# A nanobody against the RCK domain of YbaL

The target was the RCK N-terminal domain of YbaL, a putative cation/proton antiporter from Escherichia coli.

Target sequence: CNHALLVGYGRVGSLLGEKLLASDIPLVVIETSRTRVDELRERGVRAVLGNAANEEIMQLAHLECAKWLILTIPNGYEAGEIVASARAKNPDIEIIARAHYDDEVAYITERGANQVVM

Starting nanobody: QVQLQESGGGLVQAGGSLRLSCTTSGFTSALDVISWFRQAPGEEREFVGAIQWLFDNTDYADSVKGRFTISRDNAKNTFYLQMNSLKTEDTAVYYCAKGKKSFISRRLEDYAYWGQGTQVTVSS

Co-folded model of the target and the binder:
Amino acid sequence: CNHALLVGYGRVGSLLGEKLLASDIPLVVIETSRTRVDELRERGVRAVLGNAANEEIMQLAHLECAKWLILTIPNGYEAGEIVASARAKNPDIEIIARAHYDDEVAYITERGANQVVM
Amino acid sequence: QVQLQESGGGLVQAGGSLRLSCTTSGFTSALDVISWFRQAPGEEREFVGAIQWLFDNTDYADSVKGRFTISRDNAKNTFYLQMNSLKTEDTAVYYCAKGKKSFISRRLEDYAYWGQGTQVTVSS
């Protein structure tokens, strides 16, 4: 509880994750890559293997008591779906998502993100 | 207790430059949002700019865009406002503030912790 959920640990996600860890922010990473999850776990970083659009995966990551949701996945429409689901489950969570295209910004924001960063 | 302290204010001629510092104590977090506001005599406090450390993104008021730059020194828990091409309209007391949330806002009410301010005076 009171942790940050970081979805995606690729190029951008890992940079954000390292900053969060350096700030001693409790972190749970959600990743679809078994290799990335295994590497994170070897470092003692909590990681959940799966797709964040799946409610069971978010339950394992304790979305209901997380304080922040940070999305770095490449597909902005999938990101919007995840945002909407997360907002429904945790109305007070702070949600920040990365987008790659201008039209994704409005979509993700409408779905419940507090901030979309290009 | 979270404390913020501004410094670096002073008198400068129009066209000149000045760098303000905001030193923070009691916190250093990638999720912090630090902003600069300013208040001229008889005016309401207005947004100048903000930095969100996590994403390295910034936002600036239109009146200062291109002239002012916000940066951070992680080692010193210090945030800077570099002010270039100063105008007499930039004369004000400058405040740094920490946001209540982890995303950037231009709204005064979204900031909970404030410094005491530093005076910047731009002479013609």

The site on the target combined helix residues Leu16, Lys19, Leu20 and Ser23, strand residues Trp68, Ile70, Glu94, Ile96, Gln115 and Val117, and loop residues Ile25 and Asn114.

Each step altered the template, meaning the best design so far. Replaced residues belong to the nanobody, and the partners they touch belong to the target. Numbering is sequential along each chain, with no antibody scheme. All structures and outcomes were computed rather than measured, and real binding may differ.

## Step 1: T28D and L54F

Thr28 in CDR1 had no stable partner, while Leu54 in CDR2 lay against Leu16, Lys19, Leu20 and Ile70. Computed binding went down sharply. Phe54 kept those partners and Asp28 hydrogen-bonded to Ser23, but the binder's Ala30 lost its Lys19 and Ser23 contacts, and its Asp56 lost a salt bridge to Lys19. The larger ring may have displaced its neighbours.

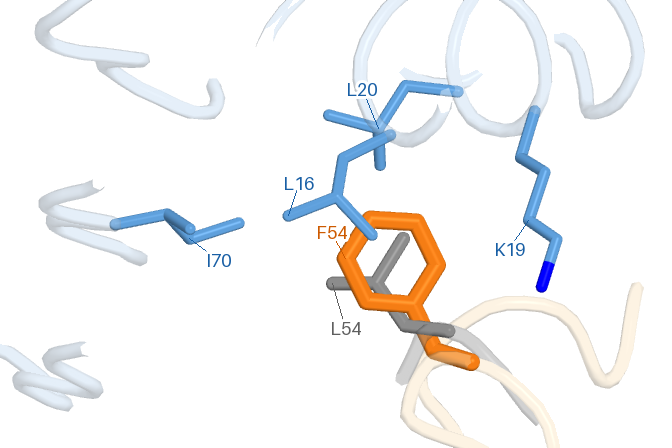
L54F with Leu16, Lys19, Leu20 and Ile70, showing the old side chain in gray, the new in orange and target residues in blue. Throughout, dashed lines are the polar contacts of just the one model drawn; only those that persist from model to model count as bonds in the text.

## Step 2: A30S, Q52W, N57S and S102N

Ala30 touched the helix and Asn57 touched Val117. Gln52 hydrogen-bonded to Gln115, as did Ser102 in CDR3 to Trp68 and Glu94. The set was predicted to be severely damaging. The nanobody could not be placed reliably, leaving the cause unknown.

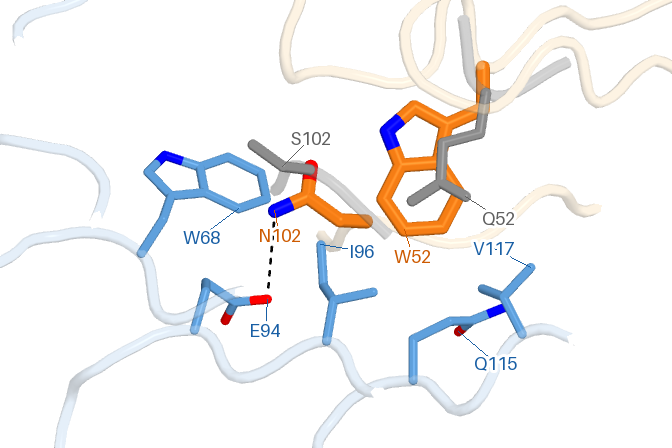
S102N and Q52W with target Trp68, Glu94, Ile96 and Gln115.

## Step 3: S29I and F55Y

Ser29 grazed Ser23 and Ile25, while Phe55 covered Leu16, Ile96 and Val117. The pair was predicted to be tolerated, without gain, and was not kept. Ile29 remained peripheral and Tyr55 covered the same hydrophobic patch, with some reshuffling of helix contacts. The patch apparently had room for a hydroxyl.

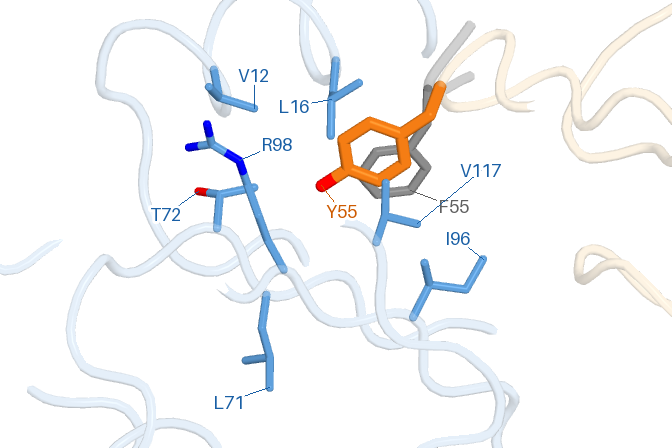
F55Y with target Leu16, Ile96, Arg98 and Val117.

## Step 4: T28H, N57S, S102R and F103Y

Thr28 was free, Asn57 touched Val117, Ser102 bonded to Trp68 and Glu94, and Phe103 rested on Glu94, Asn114 and Gln115. The variant was far inferior by the score. In a shifted pose, His28 reached Ile25 and Trp68 and Arg102 formed a salt bridge with Glu94, but Ser57 disengaged and Tyr103 only brushed Gln115. Accommodating the long arginine may have cost more than its charge repaid.

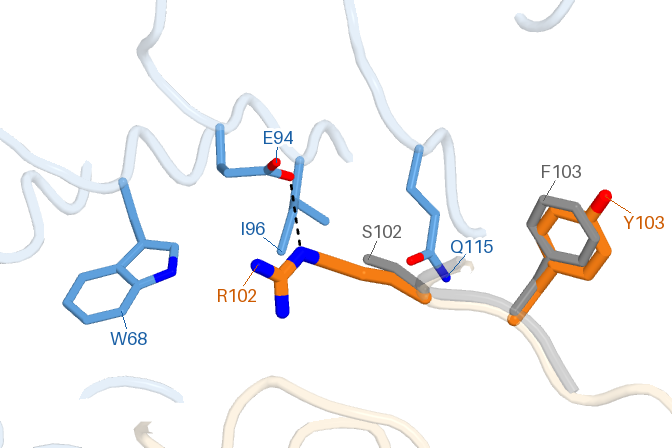
S102R and F103Y with target Trp68, Glu94, Ile96 and Gln115, the old binder overlaid on the new pose.

## Step 5: Q52M and F103Y

Gln52 hydrogen-bonded to Gln115, and Phe103 lay across Glu94, Asn114 and Gln115. Computed binding went up, and both replacements entered the template. Met52 traded the hydrogen bond for packing against Ile96 and Gln115, while Tyr103 kept the ring's partners. Methionine plausibly suited the nonpolar Ile96, and tyrosine its polar surroundings, but this step could not separate them.

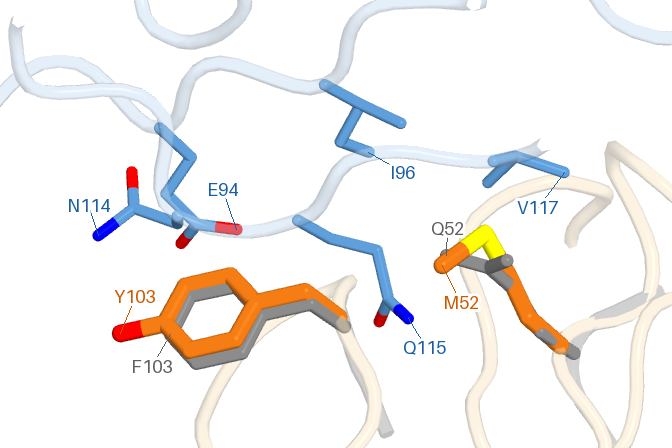
F103Y and Q52M with target Glu94, Ile96, Asn114 and Gln115.

## Step 6: T28H, L31W, N57L and I104Q

Thr28 had no partner, Leu31 sat against Leu20, Ile25 and Trp68, Asn57 met Val117, and the Ile104 backbone bonded to Gln115. These replacements were predicted to impair binding greatly. No dependable pose emerged, so crowding by Trp31 was only one possible cause.

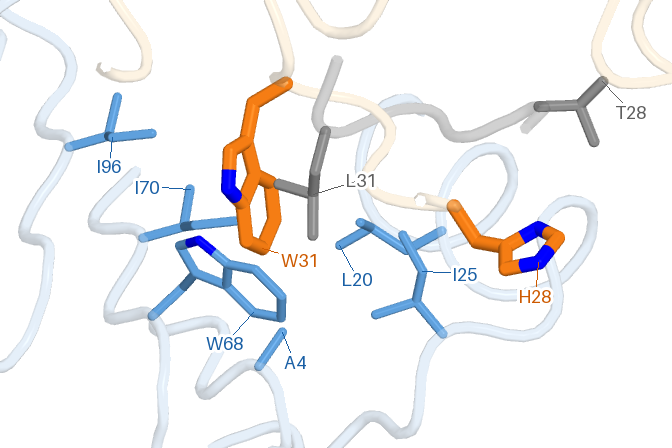
L31W and T28H with target Leu20, Ile25, Trp68 and Ile70.

## Step 7: F55Y and D56K

Phe55 contacted Leu16, Ile70, Ile96 and Val117, and Asp56 formed a salt bridge with Lys19. Computed binding fell steeply, and the pose became uncertain. Since Tyr55 had been tolerated in step 3, the likelier cause was Lys56, which set a positive charge against the target's lysine.

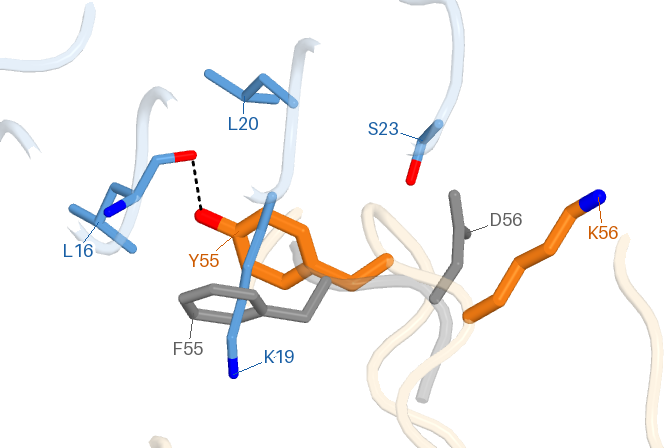
F55Y and D56K with target Leu16, Lys19, Leu20 and Ser23, the old binder overlaid on the new pose.

## Step 8: W53L

Trp53 in CDR2 hydrogen-bonded to Lys19 through its backbone. The replacement was predicted to be advantageous and joined the template. Leu53 kept that bond, while the binder's Phe55 lost contact with Ile70. The bulky indole seemed dispensable, although the contacts did not explain the gain.

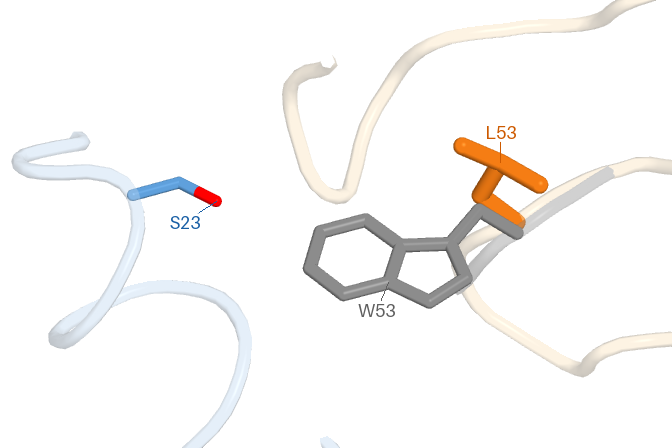
W53L beside target Ser23.

## Step 9: L54E

Leu54 nestled among Leu16, Leu20 and Ile70, its backbone bonded to Lys19. Glutamate was predicted to be highly damaging. The complex had no reliable arrangement, probably because burying a carboxylate among hydrocarbon side chains strips away its water without compensation.

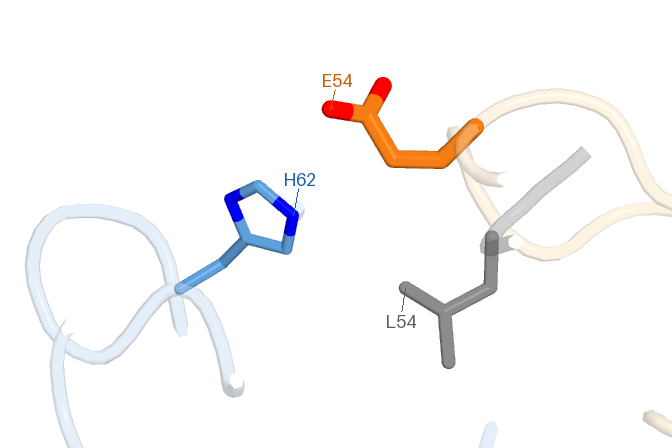
L54E with target His62, the old binder overlaid on the new pose.

## Step 10: S29D, K101R, S102A and L108P

Ser29 was peripheral, Leu108 had no partner, and Lys101 touched Glu94. Ser102 bonded to Trp68 and, through its backbone, to Glu94. Computed binding hardly moved, and the template stayed. Asp29 touched Ile25, Pro108 remained free, and Arg101 and Ala102 kept the Glu94 contacts. The serine hydroxyl therefore appeared unnecessary.

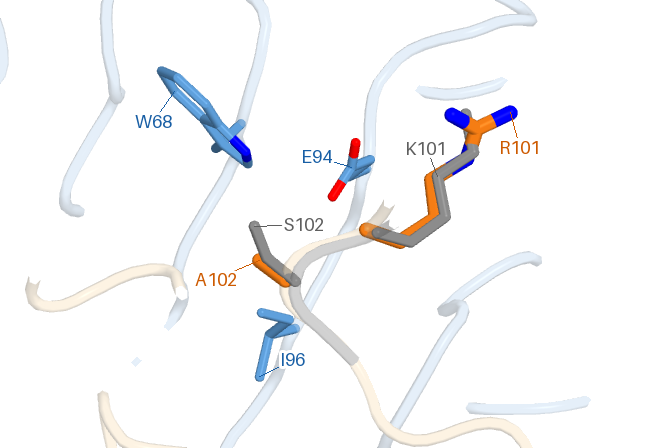
S102A and K101R with target Trp68, Glu94 and Ile96.

## Step 11: A30T, N57F, K101N and Y103R

Ala30 lay against the helix, Asn57 against Val117, Lys101 against Glu94, and Tyr103 across Glu94, Asn114 and Gln115. By the score, the result was much inferior. Phe57 added Gln115 and Asn101 kept Glu94, but Thr30 left Leu20 for Ile25 and Arg103 retained only Asn114. Backbone bonds to Lys19 and Glu94 from binder positions 53 and 102 also vanished. Losing the flat ring may have loosened CDR3.

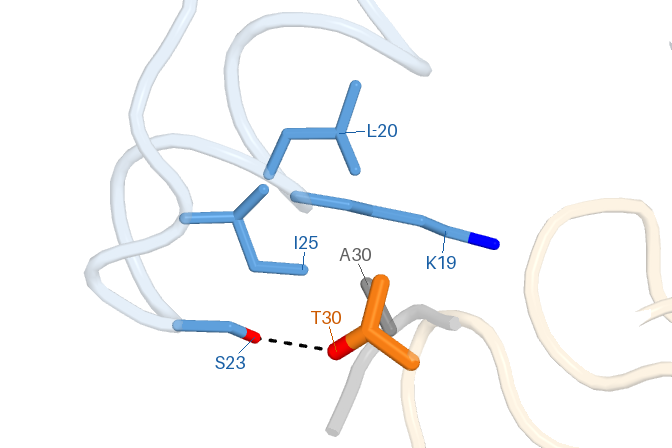
A30T with target Lys19, Leu20, Ser23 and Ile25.

## Step 12: M52Q

Met52 leaned on Ile96 and Gln115. The reversion was predicted to be neutral, so methionine stayed. Gln52 recovered its hydrogen bond to Gln115, which apparently served as well as packing. This hinted that Tyr103 mattered more in step 5, although the template had since changed.

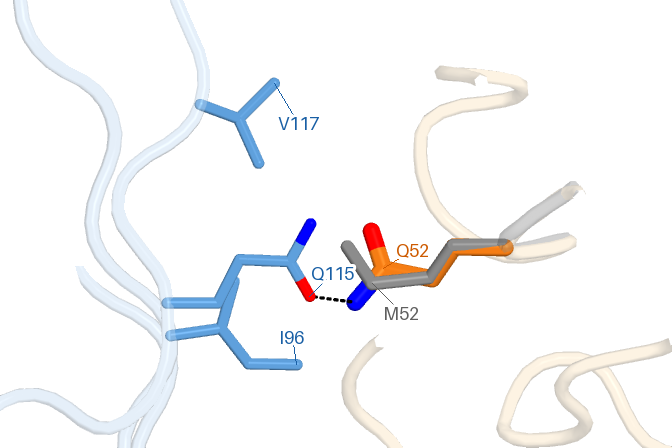
M52Q with target Ile96, Gln115 and Val117.

## Step 13: S102W

Ser102 bonded to Trp68 through its hydroxyl and to Glu94 through its backbone. Computed binding went far down. Trp102 touched Trp68, Ile70, Glu94 and Ile96, but a side-chain bond to Glu94 replaced the backbone one, and the binder's Tyr103 left Glu94. Bulk here probably pushed the loop out of position.

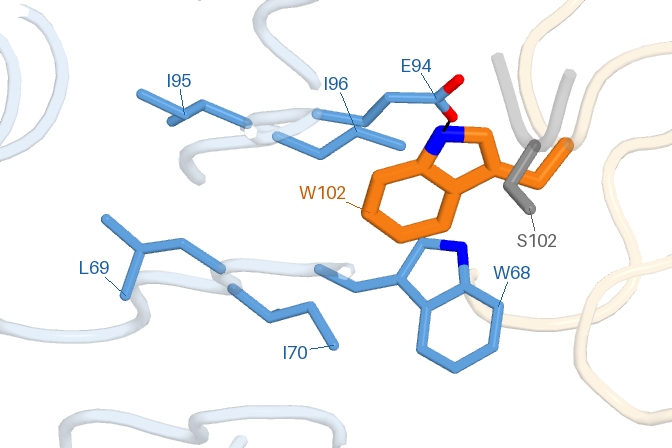
S102W with target Trp68, Ile70, Glu94 and Ile96.

## Step 14: A30W and F55V

Ala30 contacted Lys19, Leu20 and Ser23, while Phe55 covered Leu16, Ile96 and Val117. The pair was predicted to impair binding. Trp30 kept only Lys19, Val55 no longer reached Ile96, and the salt bridge to Lys19 broke. Tryptophan may have been too large, valine too short, or both.

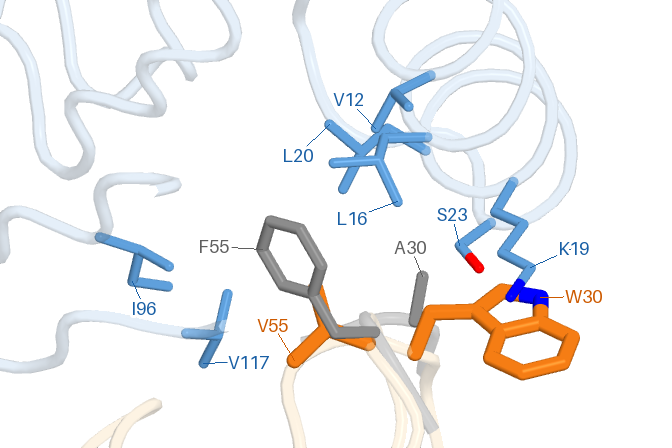
F55V and A30W with target Leu16, Lys19, Ile96 and Val117.

## Step 15: L31V

Leu31 in CDR1 touched Leu20, Ile25 and Trp68. Valine was about equal by the score and was not adopted. It lost Leu20 but held the other partners, suggesting that a smaller aliphatic residue sufficed.

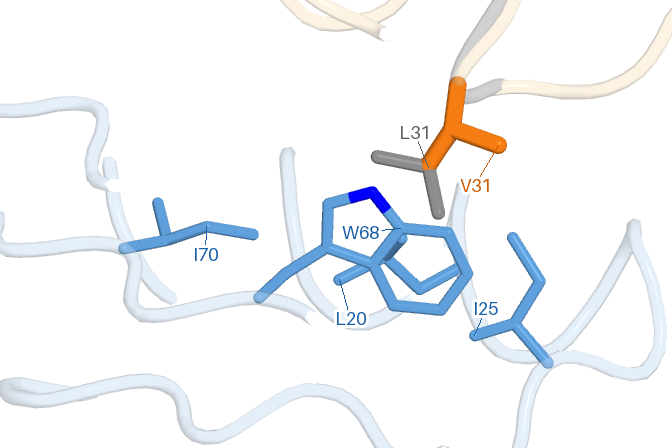
L31V with target Leu20, Ile25, Trp68 and Ile70.

## Step 16: M52H, L54H, D56Q and K101H

Met52 touched Ile96 and Gln115, Leu54 sat among Leu16, Leu20 and Ile70, Asp56 paired with Lys19, and Lys101 met Glu94. A large loss of binding was predicted, and the nanobody's placement was unresolved. Making position 54 polar while neutralizing position 56 was a plausible cause, though neither was isolated.

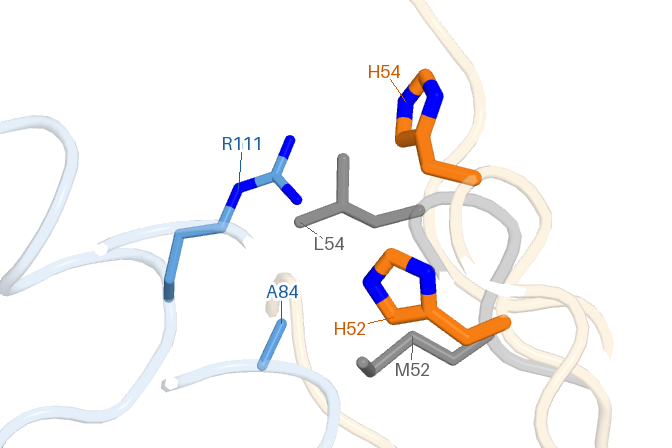
L54H and M52H with target Ala84 and Arg111, the old binder overlaid on the new pose.

## Step 17: I104Y

Ile104 in CDR3 made a backbone hydrogen bond to Gln115. Tyrosine was inferior by the score. It lay against Gln115 without that bond, suggesting that ring packing was a poor substitute for backbone pairing.

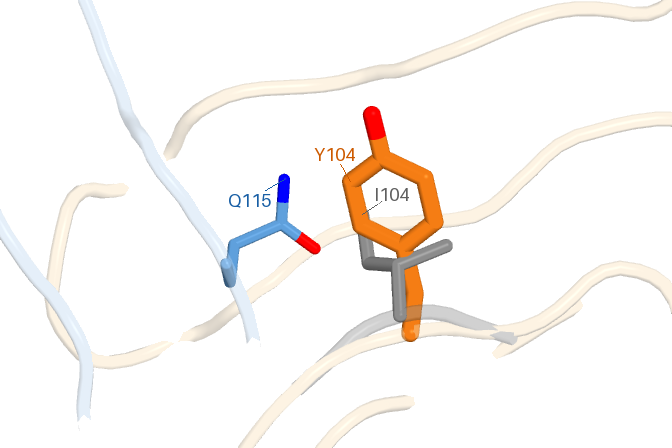
I104Y beside target Gln115.

## Step 18: F55M, N57A, K101R and S102A

Phe55 covered Leu16, Ile96 and Val117, Asn57 touched Val117, Lys101 met Glu94, and Ser102 bonded to Trp68 and Glu94. Computed binding went up slightly, and all four entered the template. The new residues kept these partners except Trp68, and the binder's Ile104 gained packing against Gln115. Since Arg101 and Ala102 had belonged to a neutral set in step 10, flexible Met55 and nonpolar Ala57 may have improved the hydrophobic fit, but no variant tested them separately.

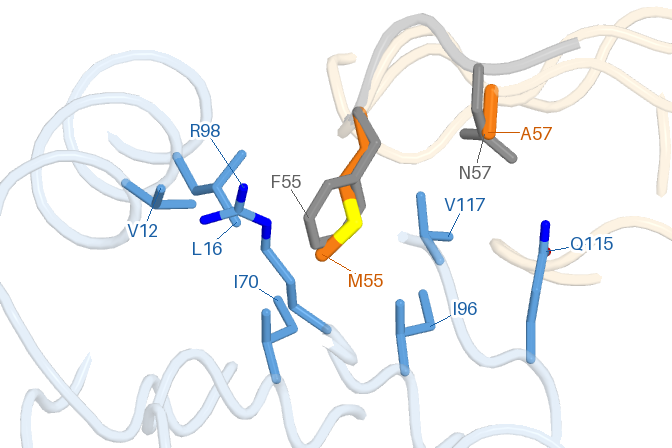
F55M and N57A with target Leu16, Ile96, Gln115 and Val117.

## Step 19: L54M

Leu54 contacted Leu16, Leu20 and Ile70. Methionine was predicted to be damaging. It kept Ile70 and reached Ile96 but left both helix leucines, and the binder's Leu53 lost its backbone bond to Lys19. Leucine's branched shape apparently mattered as well as its hydrophobicity.

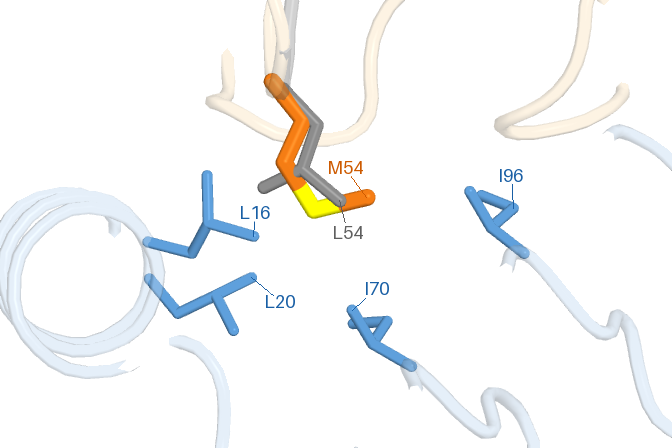
L54M with target Leu16, Leu20, Ile70 and Ile96.

## The final design and the target's preferences

The best design was the template from step 18, carrying Q52M, W53L, F55M, N57A, K101R, S102A and F103Y. Its predicted binding was far better than the start's, and its interface was modelled with confidence.

Final nanobody: QVQLQESGGGLVQAGGSLRLSCTTSGFTSALDVISWFRQAPGEEREFVGAIMLLMDATDYADSVKGRFTISRDNAKNTFYLQMNSLKTEDTAVYYCAKGKRAYISRRLEDYAYWGQGTQVTVSS

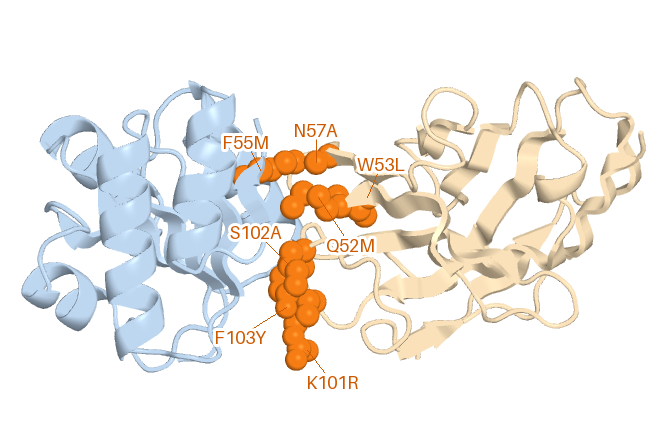
The final complex, with the target pale blue, the binder pale orange and side chains differing from the start as orange spheres.

The predictions favored a hydrophobic centre in the binder's CDR2. Leu54, against the target's Leu16, Leu20 and Ile70, outperformed every alternative tried. Binder position 55 accepted methionine or an aromatic ring spanning the target's Leu16, Ile96 and Val117. Position 53 preferred leucine to tryptophan, 52 accepted methionine or glutamine, and 31 accepted leucine or valine.

Around this centre, they favored an acidic Asp56 facing the target's Lys19, small residues at binder positions 30 and 102, lysine or arginine at 101, an aromatic ring at 103 and isoleucine over tyrosine at 104. They disfavored charge or a ring at 54, bulk at 102 and, less certainly, a positive charge at 56. Extra side-chain contacts generally did not compensate for lost backbone hydrogen bonds to the target's Lys19, Ser23, Glu94 and Gln115.